The target is a DNA-binding protein from Actinomycetota, possibly a single domain of it. Its sequence is: MSDKKTIRTCVGCNKKEEKNKLIRIIQQNGELLIDHKNLLGSRGANLHKSLDCLNWAIKTKAFHKALKFSGALNTSQVLNEFSSEVP

The site spans two helical stretches, roughly L51 to K59 and T75 to S84, with neighboring loops and strand residues. It mixes nonpolar side chains, such as L51, I58, L79 and F82, with charged ones, such as D52 and K59.

The binder is a 120-residue nanobody, numbered sequentially rather than by an antibody scheme. It starts as: QVQLVESGGGLVQPGGSLRLSCAASGFTLSSRFMSWVRQAPGEGFEWVSSIFRDGDTFDGDSAKGRFTTSRDDAKNTLYLQMSNLQPEDTGVYYCATSDRVGYRFGYDSWGQGTQVTVSS

Predicted starting complex, target first:
């Protein structure tokens, strides 16, 4: 529908942003994953495509809060995806 | 302009140790989130370890208490102390950072990398 007008809050910096400028992060079995297709029904956290926002969210436990998850969260796959692009 | 220069790589035997350095210029290291990233032959990039602006660190699965990231603010230099190295740690190691918002990709500033080879 009107995806360009949908507003979400980045869990890293707490600023409001258009949904299409954010990535959606979920957890499965304690692993953080980027939901590239927005097809998974799991609880999600929205985040700017920014290492600053990602590392701040990790440091402040924002993913635990946003995903209502109390166990250990493995961030390696998300950080690997951020590392996959060479400018 | 931002520049990152890695050094300290080399050939070591399994179980050996190396300390990598990343000299930064054009910005203050403590003003940015910094990461060590590596690339094994024929593989994609793998995140190794990061240091937050306040000096807190966090490590990937590959580092598992074997690698320590630190920063010397007076020398504007980032370090990766590696111990108990194994053949699967072989690769080119980069320090990297980004200060841009809204990009899909992770890092926008990379060093040239330093080769680490672990072989008997």
């Amino acid at each position: 529908m009107s995806d360009k007008k949908t507003i979400r809050t980045c869990v890293g910096c707490n600023k409001k942003e258009e949904k299409n400028k954010l990535i959606r992060i979920i957890q499965q079995n304690g692993e953080l994953l980027i939901d590239h297709k927005n097809l998974l029904g799991s609880r999600g956290a929205n985040l700017h495509k920014s290492l600053d926002c990602l590392n701040w969210a990790i440091k402040t436990k924002a993913f635990h809060k946003a995903l209502k998850f109390s166990g250990a969260l493995n961030t390696s796959q998300v950080l690997n995806e951020f590392s996959s692009e060479v400018p | 302009q931002v520049q990152l220069v890695e050094s300290g790589g080399g050939l070591v035997q399994p179980g050996g140790s190396l300390r990598l350095s990343c000299a930064a210029s054009g910005f203050t290291l403590s003003s940015r989130f910094m990461s060590w990233v590596r690339q094994a032959p024929g593989e994609g990039f793998e995140w190794v370890s990061s240091i937050f602006r306040d000096g807190d660190t966090f490590d990937g699965d590959s580092a598992k208490g074997r690698f320590t990231t630190s920063r010397d603010d007076a020398k504007n230099t980032l370090y990766l102390q590696m111990s108990n190295l194994q053949p699967e740690d072989t690769g080119v190691y980069y320090c990297a950072t980004s200060d841009r918002v809204g990009y899909r990709f992770g890092y926008d500033s990379w060093g040239q990398g330093t080769q680490v080879t672990v072989s008997s």

Every structure and every effect on binding here comes from computational prediction, not measurement. Each round mutates the parent, the best design so far, and is compared with it.

Round 1 makes D54Q in CDR2, where the aspartate forms a salt bridge with target K59. The predicted verdict for binding is impairment. The variant cannot be placed reliably on the target. Glutamine is longer and neutral, so losing the charge pair is a likely cause.

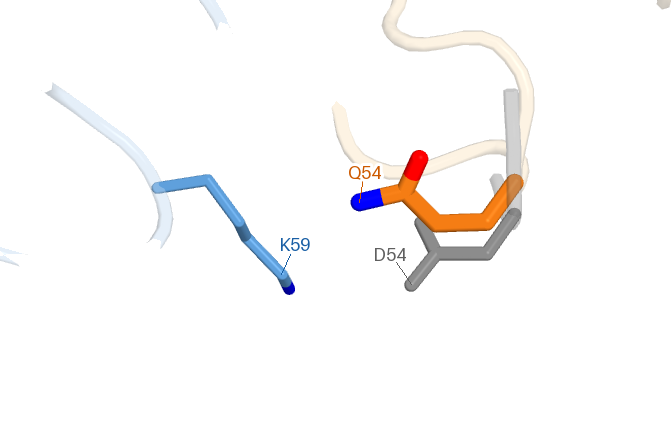
D54Q beside target K59, with the old side chain gray, the new one orange and target residues blue. Dashes in these pictures mark polar contacts in a single prediction; the text follows the consensus of the predictions, so the two can differ.

Round 2 makes F33L in CDR1, where the ring rests on target L51 and N55. Relative to the parent, the mutation is predicted to disfavor complex formation. No dependable binding arrangement emerges. Leucine is also nonpolar, but may be too small to cover this helix surface.

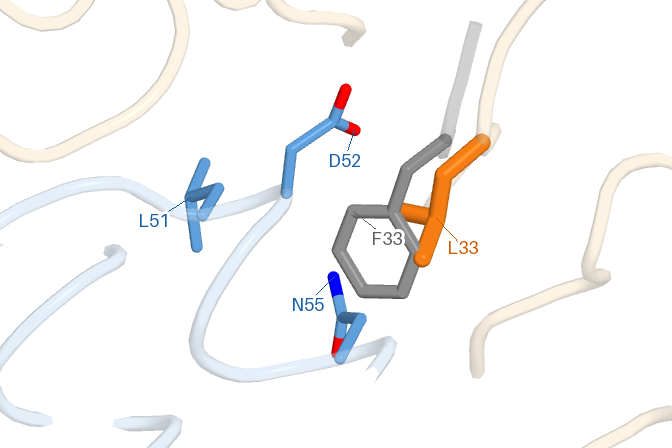
F33L with target L51, D52 and N55.

Round 3 makes Y107F in CDR3, where tyrosine lies against target L51, F82 and S83. The modelled interface is plausibly less stable, and its geometry becomes uncertain. Only a hydroxyl is removed, and it has no evident hydrogen bond to the target, so the contacts do not explain the loss.

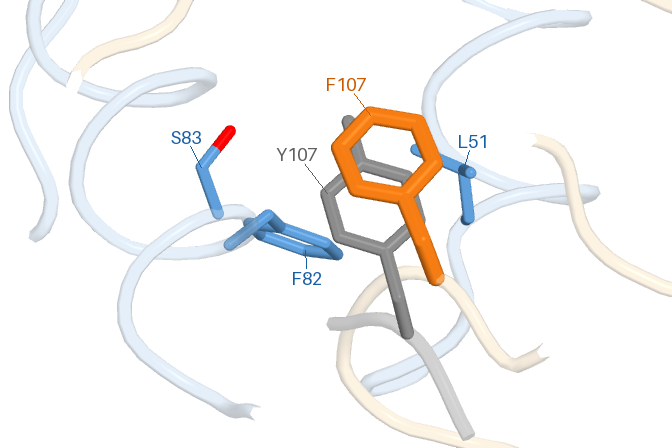
Y107F with target L51, F82 and S83.

Round 4 makes V101D+F105W in CDR3. The valine has no lasting target contact, and the phenylalanine touches target E85. The predicted verdict is improvement, and this becomes the parent. Binder D101 stays clear of the target, while W105 meets target I23, I34, K49, V78, E81, F82 and E85 and hydrogen-bonds to the E81 backbone. The larger indole probably fills a partly hydrophobic pocket, though neither mutation is tested alone.

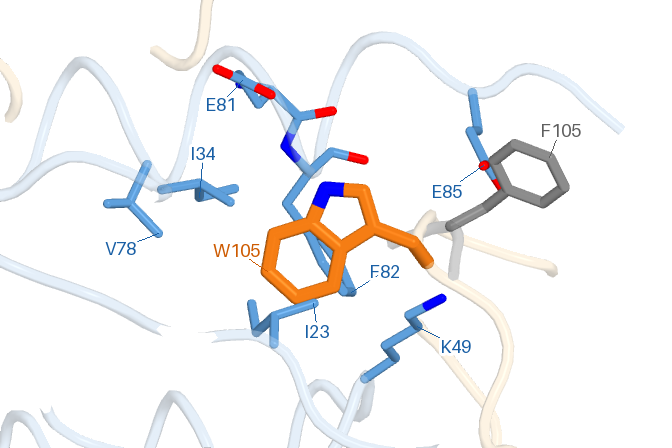
F105W with target I23, I34, K49, V78, E81, F82 and E85.

Round 5 makes R53Q+D54S in CDR2, replacing the salt-bridge partners of target D52 and K59, respectively. The pair is predicted to disfavor complex formation strongly, and no reliable placement is found. Neutralizing both plausibly removes electrostatic anchoring, consistent with round 1, but their shares cannot be separated.

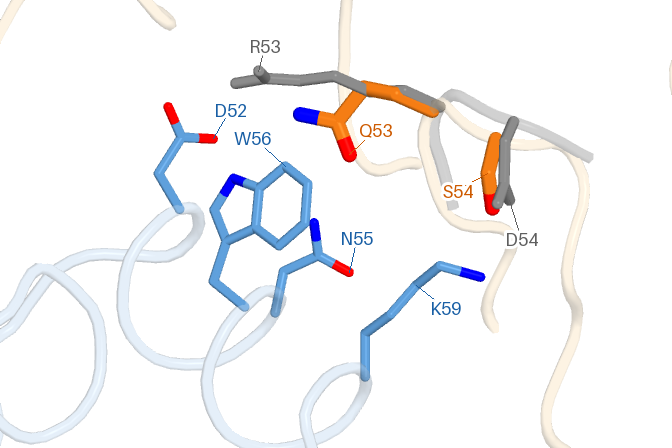
R53Q+D54S laid onto the parent's pose, with target D52, N55, W56 and K59.

Round 6 makes F58L+R104H. Binder F58, in CDR2, touches target I58, T75 and L79, while R104, in CDR3, makes a backbone-to-backbone hydrogen bond with target K49. The modelled interface is plausibly more stable, and both mutations carry forward. Binder L58 touches only target I58, and H104 keeps the backbone bond. Binder W105 loses target V78, and W110 loses target P87. These contacts do not explain the gain, although removing an arginine near target K49 might ease repulsion.

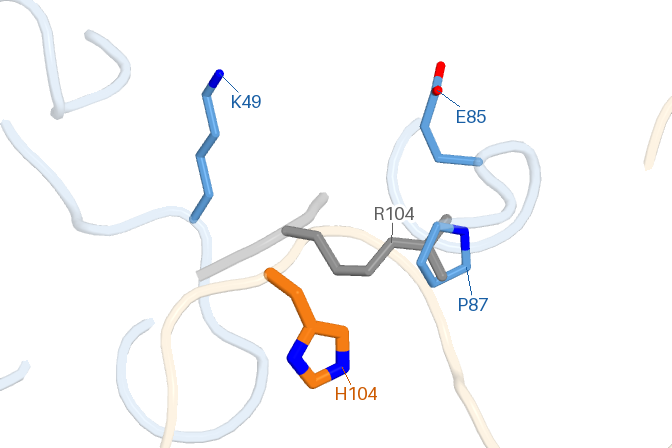
R104H with target K49, E85 and P87.

Round 7 makes F52L+Y103A. Binder F52, in CDR2, covers target N55, I58 and K59, and Y103, in CDR3, lies against target H48 and S50. The predicted verdict is severe impairment. The leucine misses target I58, the alanine only grazes target K49, and binder S98 loses target L51. Shrinking two rings probably leaves gaps, and either could be responsible.

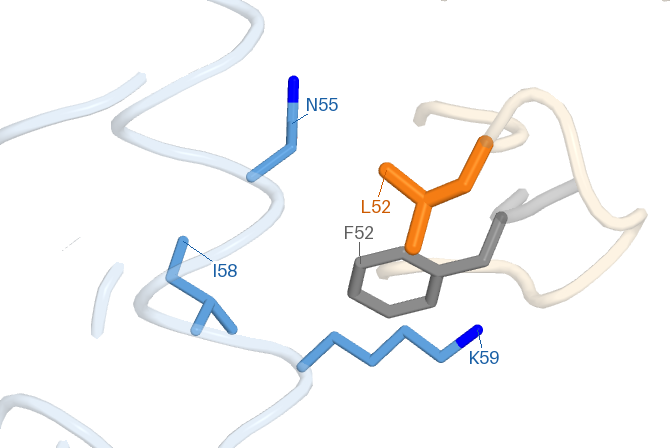
F52L with target N55, I58 and K59.

Round 8 makes L58Y, where the leucine touches only target I58. The mutation is predicted to disfavor complex formation. Yet tyrosine reaches target I58, T75 and L79 and hydrogen-bonds to T75, including its backbone. Added contacts need not mean a better design, and here they leave the result unexplained.

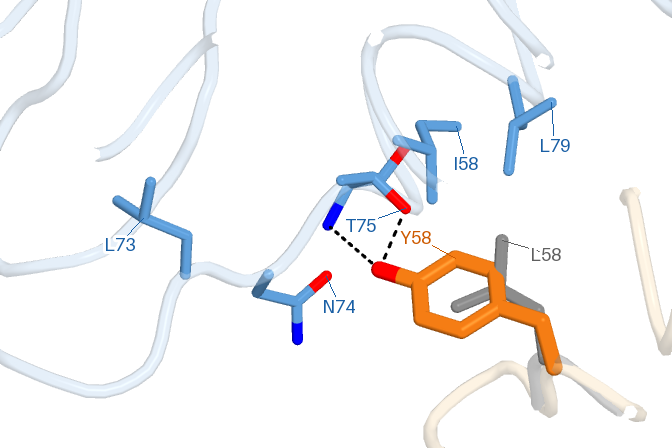
L58Y with target I58, L73, N74, T75 and L79.

Round 9 makes L58Y+Y103W, replacing the residues that touch target I58 and target H48 and S50, respectively. The modelled interface is plausibly much less stable. Binder Y58 again reaches target I58, T75 and L79, hydrogen-bonding to T75, but W103 keeps only target H48, and binder F52 loses target I58. Since L58Y alone costs less, the bulkier indole probably fits poorly at 103.

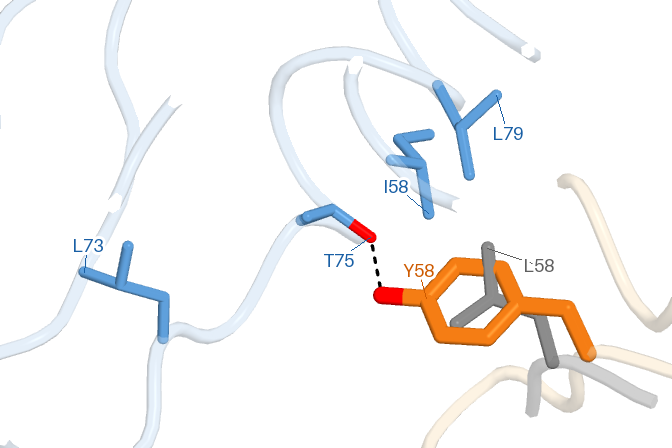
L58Y with target I58, L73, T75 and L79.

Round 10 makes F33L+Y103I, replacing the rings against target L51 and N55 and against target H48 and S50. The predicted verdict is severe impairment, with no trustworthy arrangement of the complex. F33L is already unfavorable in an earlier parent, and branched isoleucine may be a poor substitute for a flat ring.

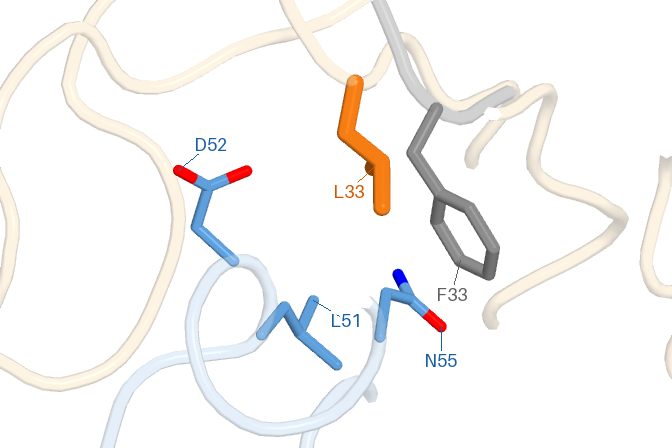
F33L with target L51, D52 and N55.

Round 11 makes S98N in CDR3, where serine touches target L51. The mutation is predicted to favor complex formation and joins the parent. Asparagine keeps that contact, and binder H104 now reaches target P87. The larger side chain may settle the loop differently, though the contacts offer little evidence.

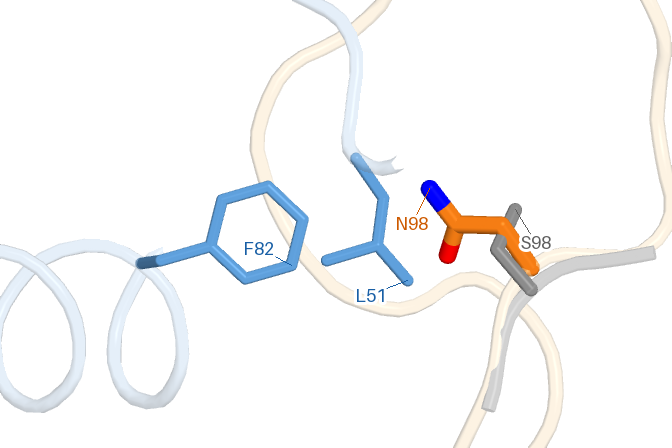
S98N with target L51 and F82.

Round 12 makes Y107V, replacing the ring against target L51, F82 and S83. The modelled interface is plausibly much less stable, and the binder has no well-defined position. Valine is probably too short to span the two target helices.

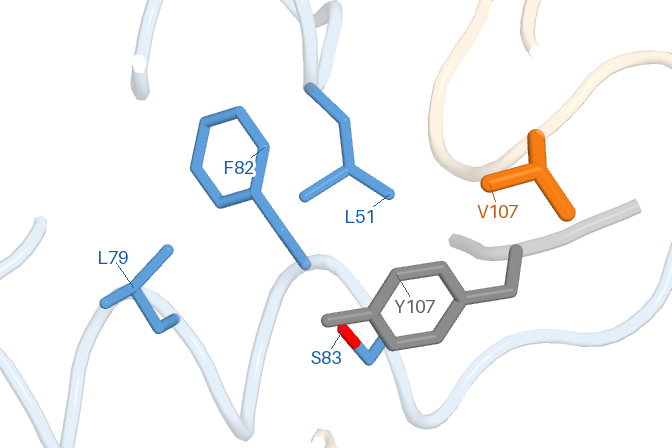
Y107V with target L51, L79, F82 and S83.

Round 13 makes Y107M at the same patch of target L51, F82 and S83. The predicted verdict is severe impairment, again without a reliable placement. Methionine offers length and hydrophobicity, so, with phenylalanine also falling short, the site seems to prefer tyrosine's whole shape and polarity.

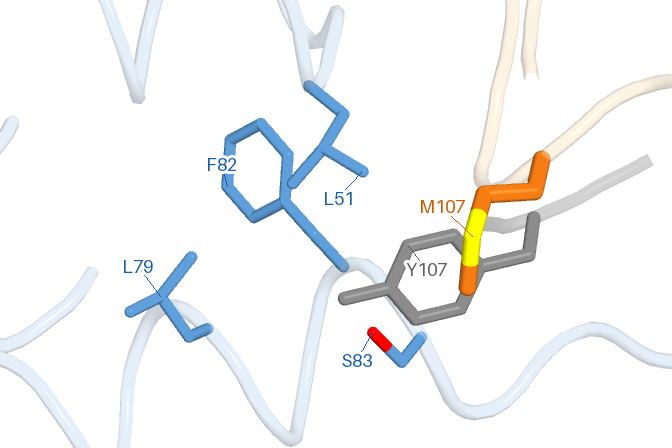
Y107M with target L51, L79, F82 and S83.

Round 14 makes G102T in CDR3, where glycine has no persistent target contact. The mutation is predicted to favor complex formation and is kept. The T102 backbone hydrogen-bonds to target S50, and the binder D101 backbone to target D52, although this brings two acids close. Binder W105 regains target V78. Threonine restricts the backbone more than glycine, so it may hold the loop in a suitable shape.

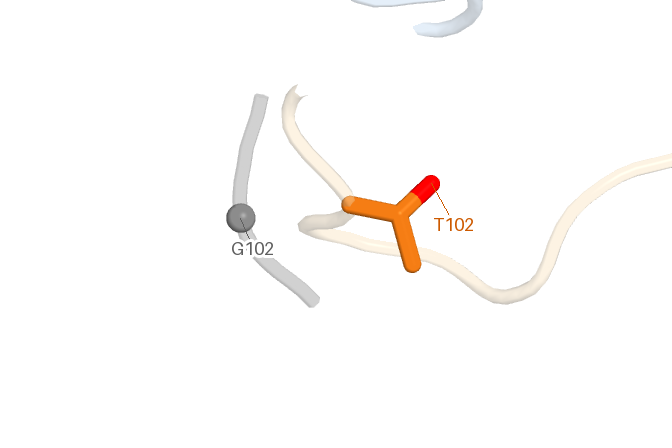
G102T, with no target residue near enough to be drawn.

Round 15 makes N98D+Y103E, where asparagine touches target L51 and tyrosine touches target H48 and S50. The modelled interface is plausibly much less stable. Binder D98 keeps its contact, but E103 only brushes target H48 and K49. In the framework, W47 gains packing against target N80 while F45 loses target S83 and S84. The bond from binder D101 to target D52 also disappears. The missing ring, extra negative charge near target D52, or both may be responsible.

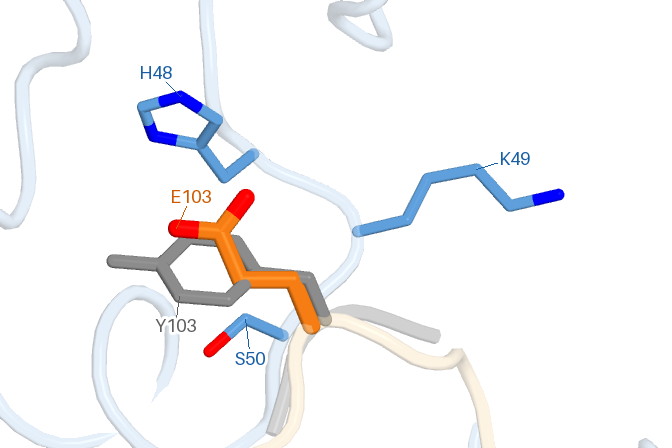
Y103E with target H48, K49 and S50.

Round 16 makes Y107K+D108E in CDR3. The tyrosine meets target L51, F82 and S83, while the aspartate just grazes target P87. The predicted verdict is severe impairment, and the complex has no dependable geometry. A charge against this largely nonpolar patch is the likelier cause, though D108E is not tested alone.

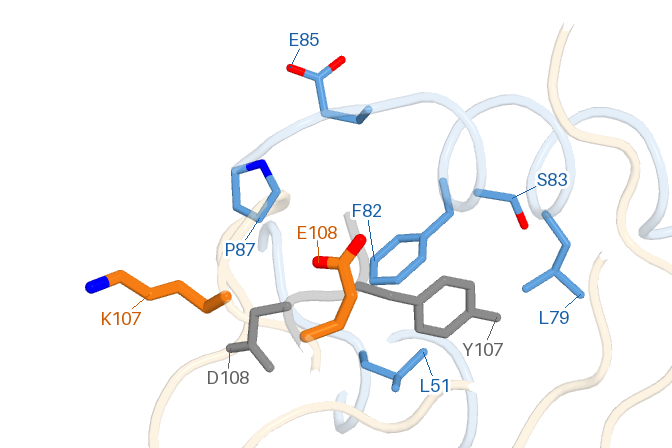
Y107K+D108E laid onto the parent's pose, with target L51, L79, F82, S83, E85 and P87.

Round 17 makes W105N+Y107H. The tryptophan sits among target I23, I34, L47, K49, L54, V78, F82 and E85, and the tyrosine against target L51, F82 and S83. The pair is predicted to disfavor complex formation strongly. Binder N105 keeps only target K49 and E85, hydrogen-bonding to the latter, and H107 loses target F82. Contacts also shift around binder F45, D61 and Y103. A new hydrogen bond probably cannot repay so much lost hydrophobic burial.

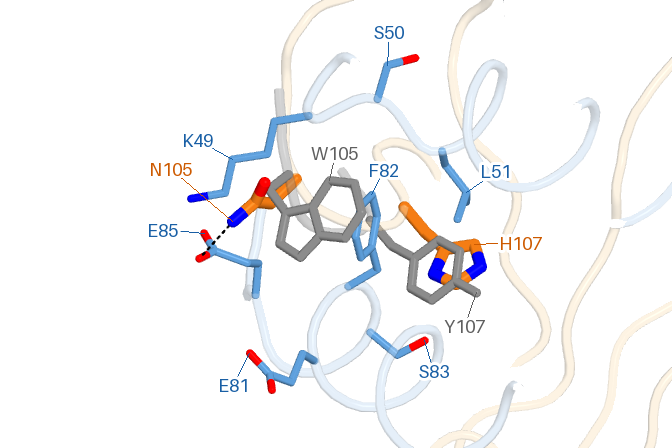
W105N+Y107H with target K49, S50, L51, E81, F82, S83 and E85.

The best design is the round 14 parent, carrying F58L+S98N+V101D+G102T+R104H+F105W. It is predicted to bind far better than the start, with a confidently modelled interface. Its sequence is: QVQLVESGGGLVQPGGSLRLSCAASGFTLSSRFMSWVRQAPGEGFEWVSSIFRDGDTLDGDSAKGRFTTSRDDAKNTLYLQMSNLQPEDTGVYYCATNDRDTYHWGYDSWGQGTQVTVSS

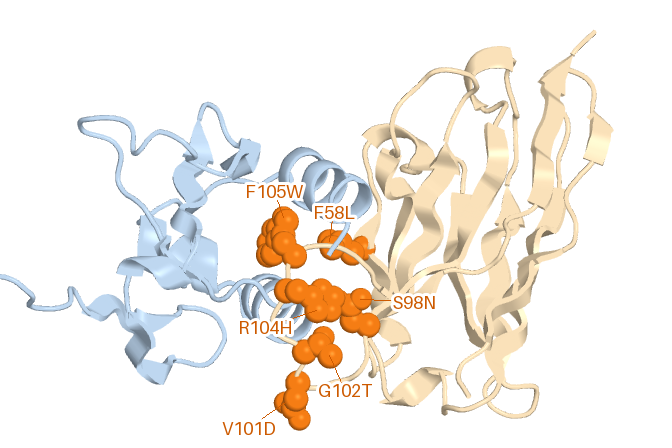
The final complex, with the target pale blue, the binder pale orange and the mutated side chains as orange spheres.

The predictions favor a binder with aromatic side chains on both target helices: W105 in the pocket around target I23, I34, V78 and F82, Y107 against target L51, F82 and S83, and F33 over target L51 and N55. Binder F52 and Y103 also appear worth keeping, although they are changed only in pairs. Framework V37, F45 and W47 lie along the target helix bearing L79 and S83, but remain untested.

Around this core, the predictions favor acids facing target K59, supplied by binder D54 and D56. Target D52 pairs with an arginine, binder R53 at the start and R100 at the end. In CDR3, asparagine at 98 and threonine at 102 are preferred, and the loop's backbone bonds to target K49, S50 and D52. The changes to avoid, on these predictions, are replacing Y107, shrinking the other interface rings at 33, 52, 103 and 105, neutralizing D54, and enlarging binder 58 to tyrosine or 103 to tryptophan.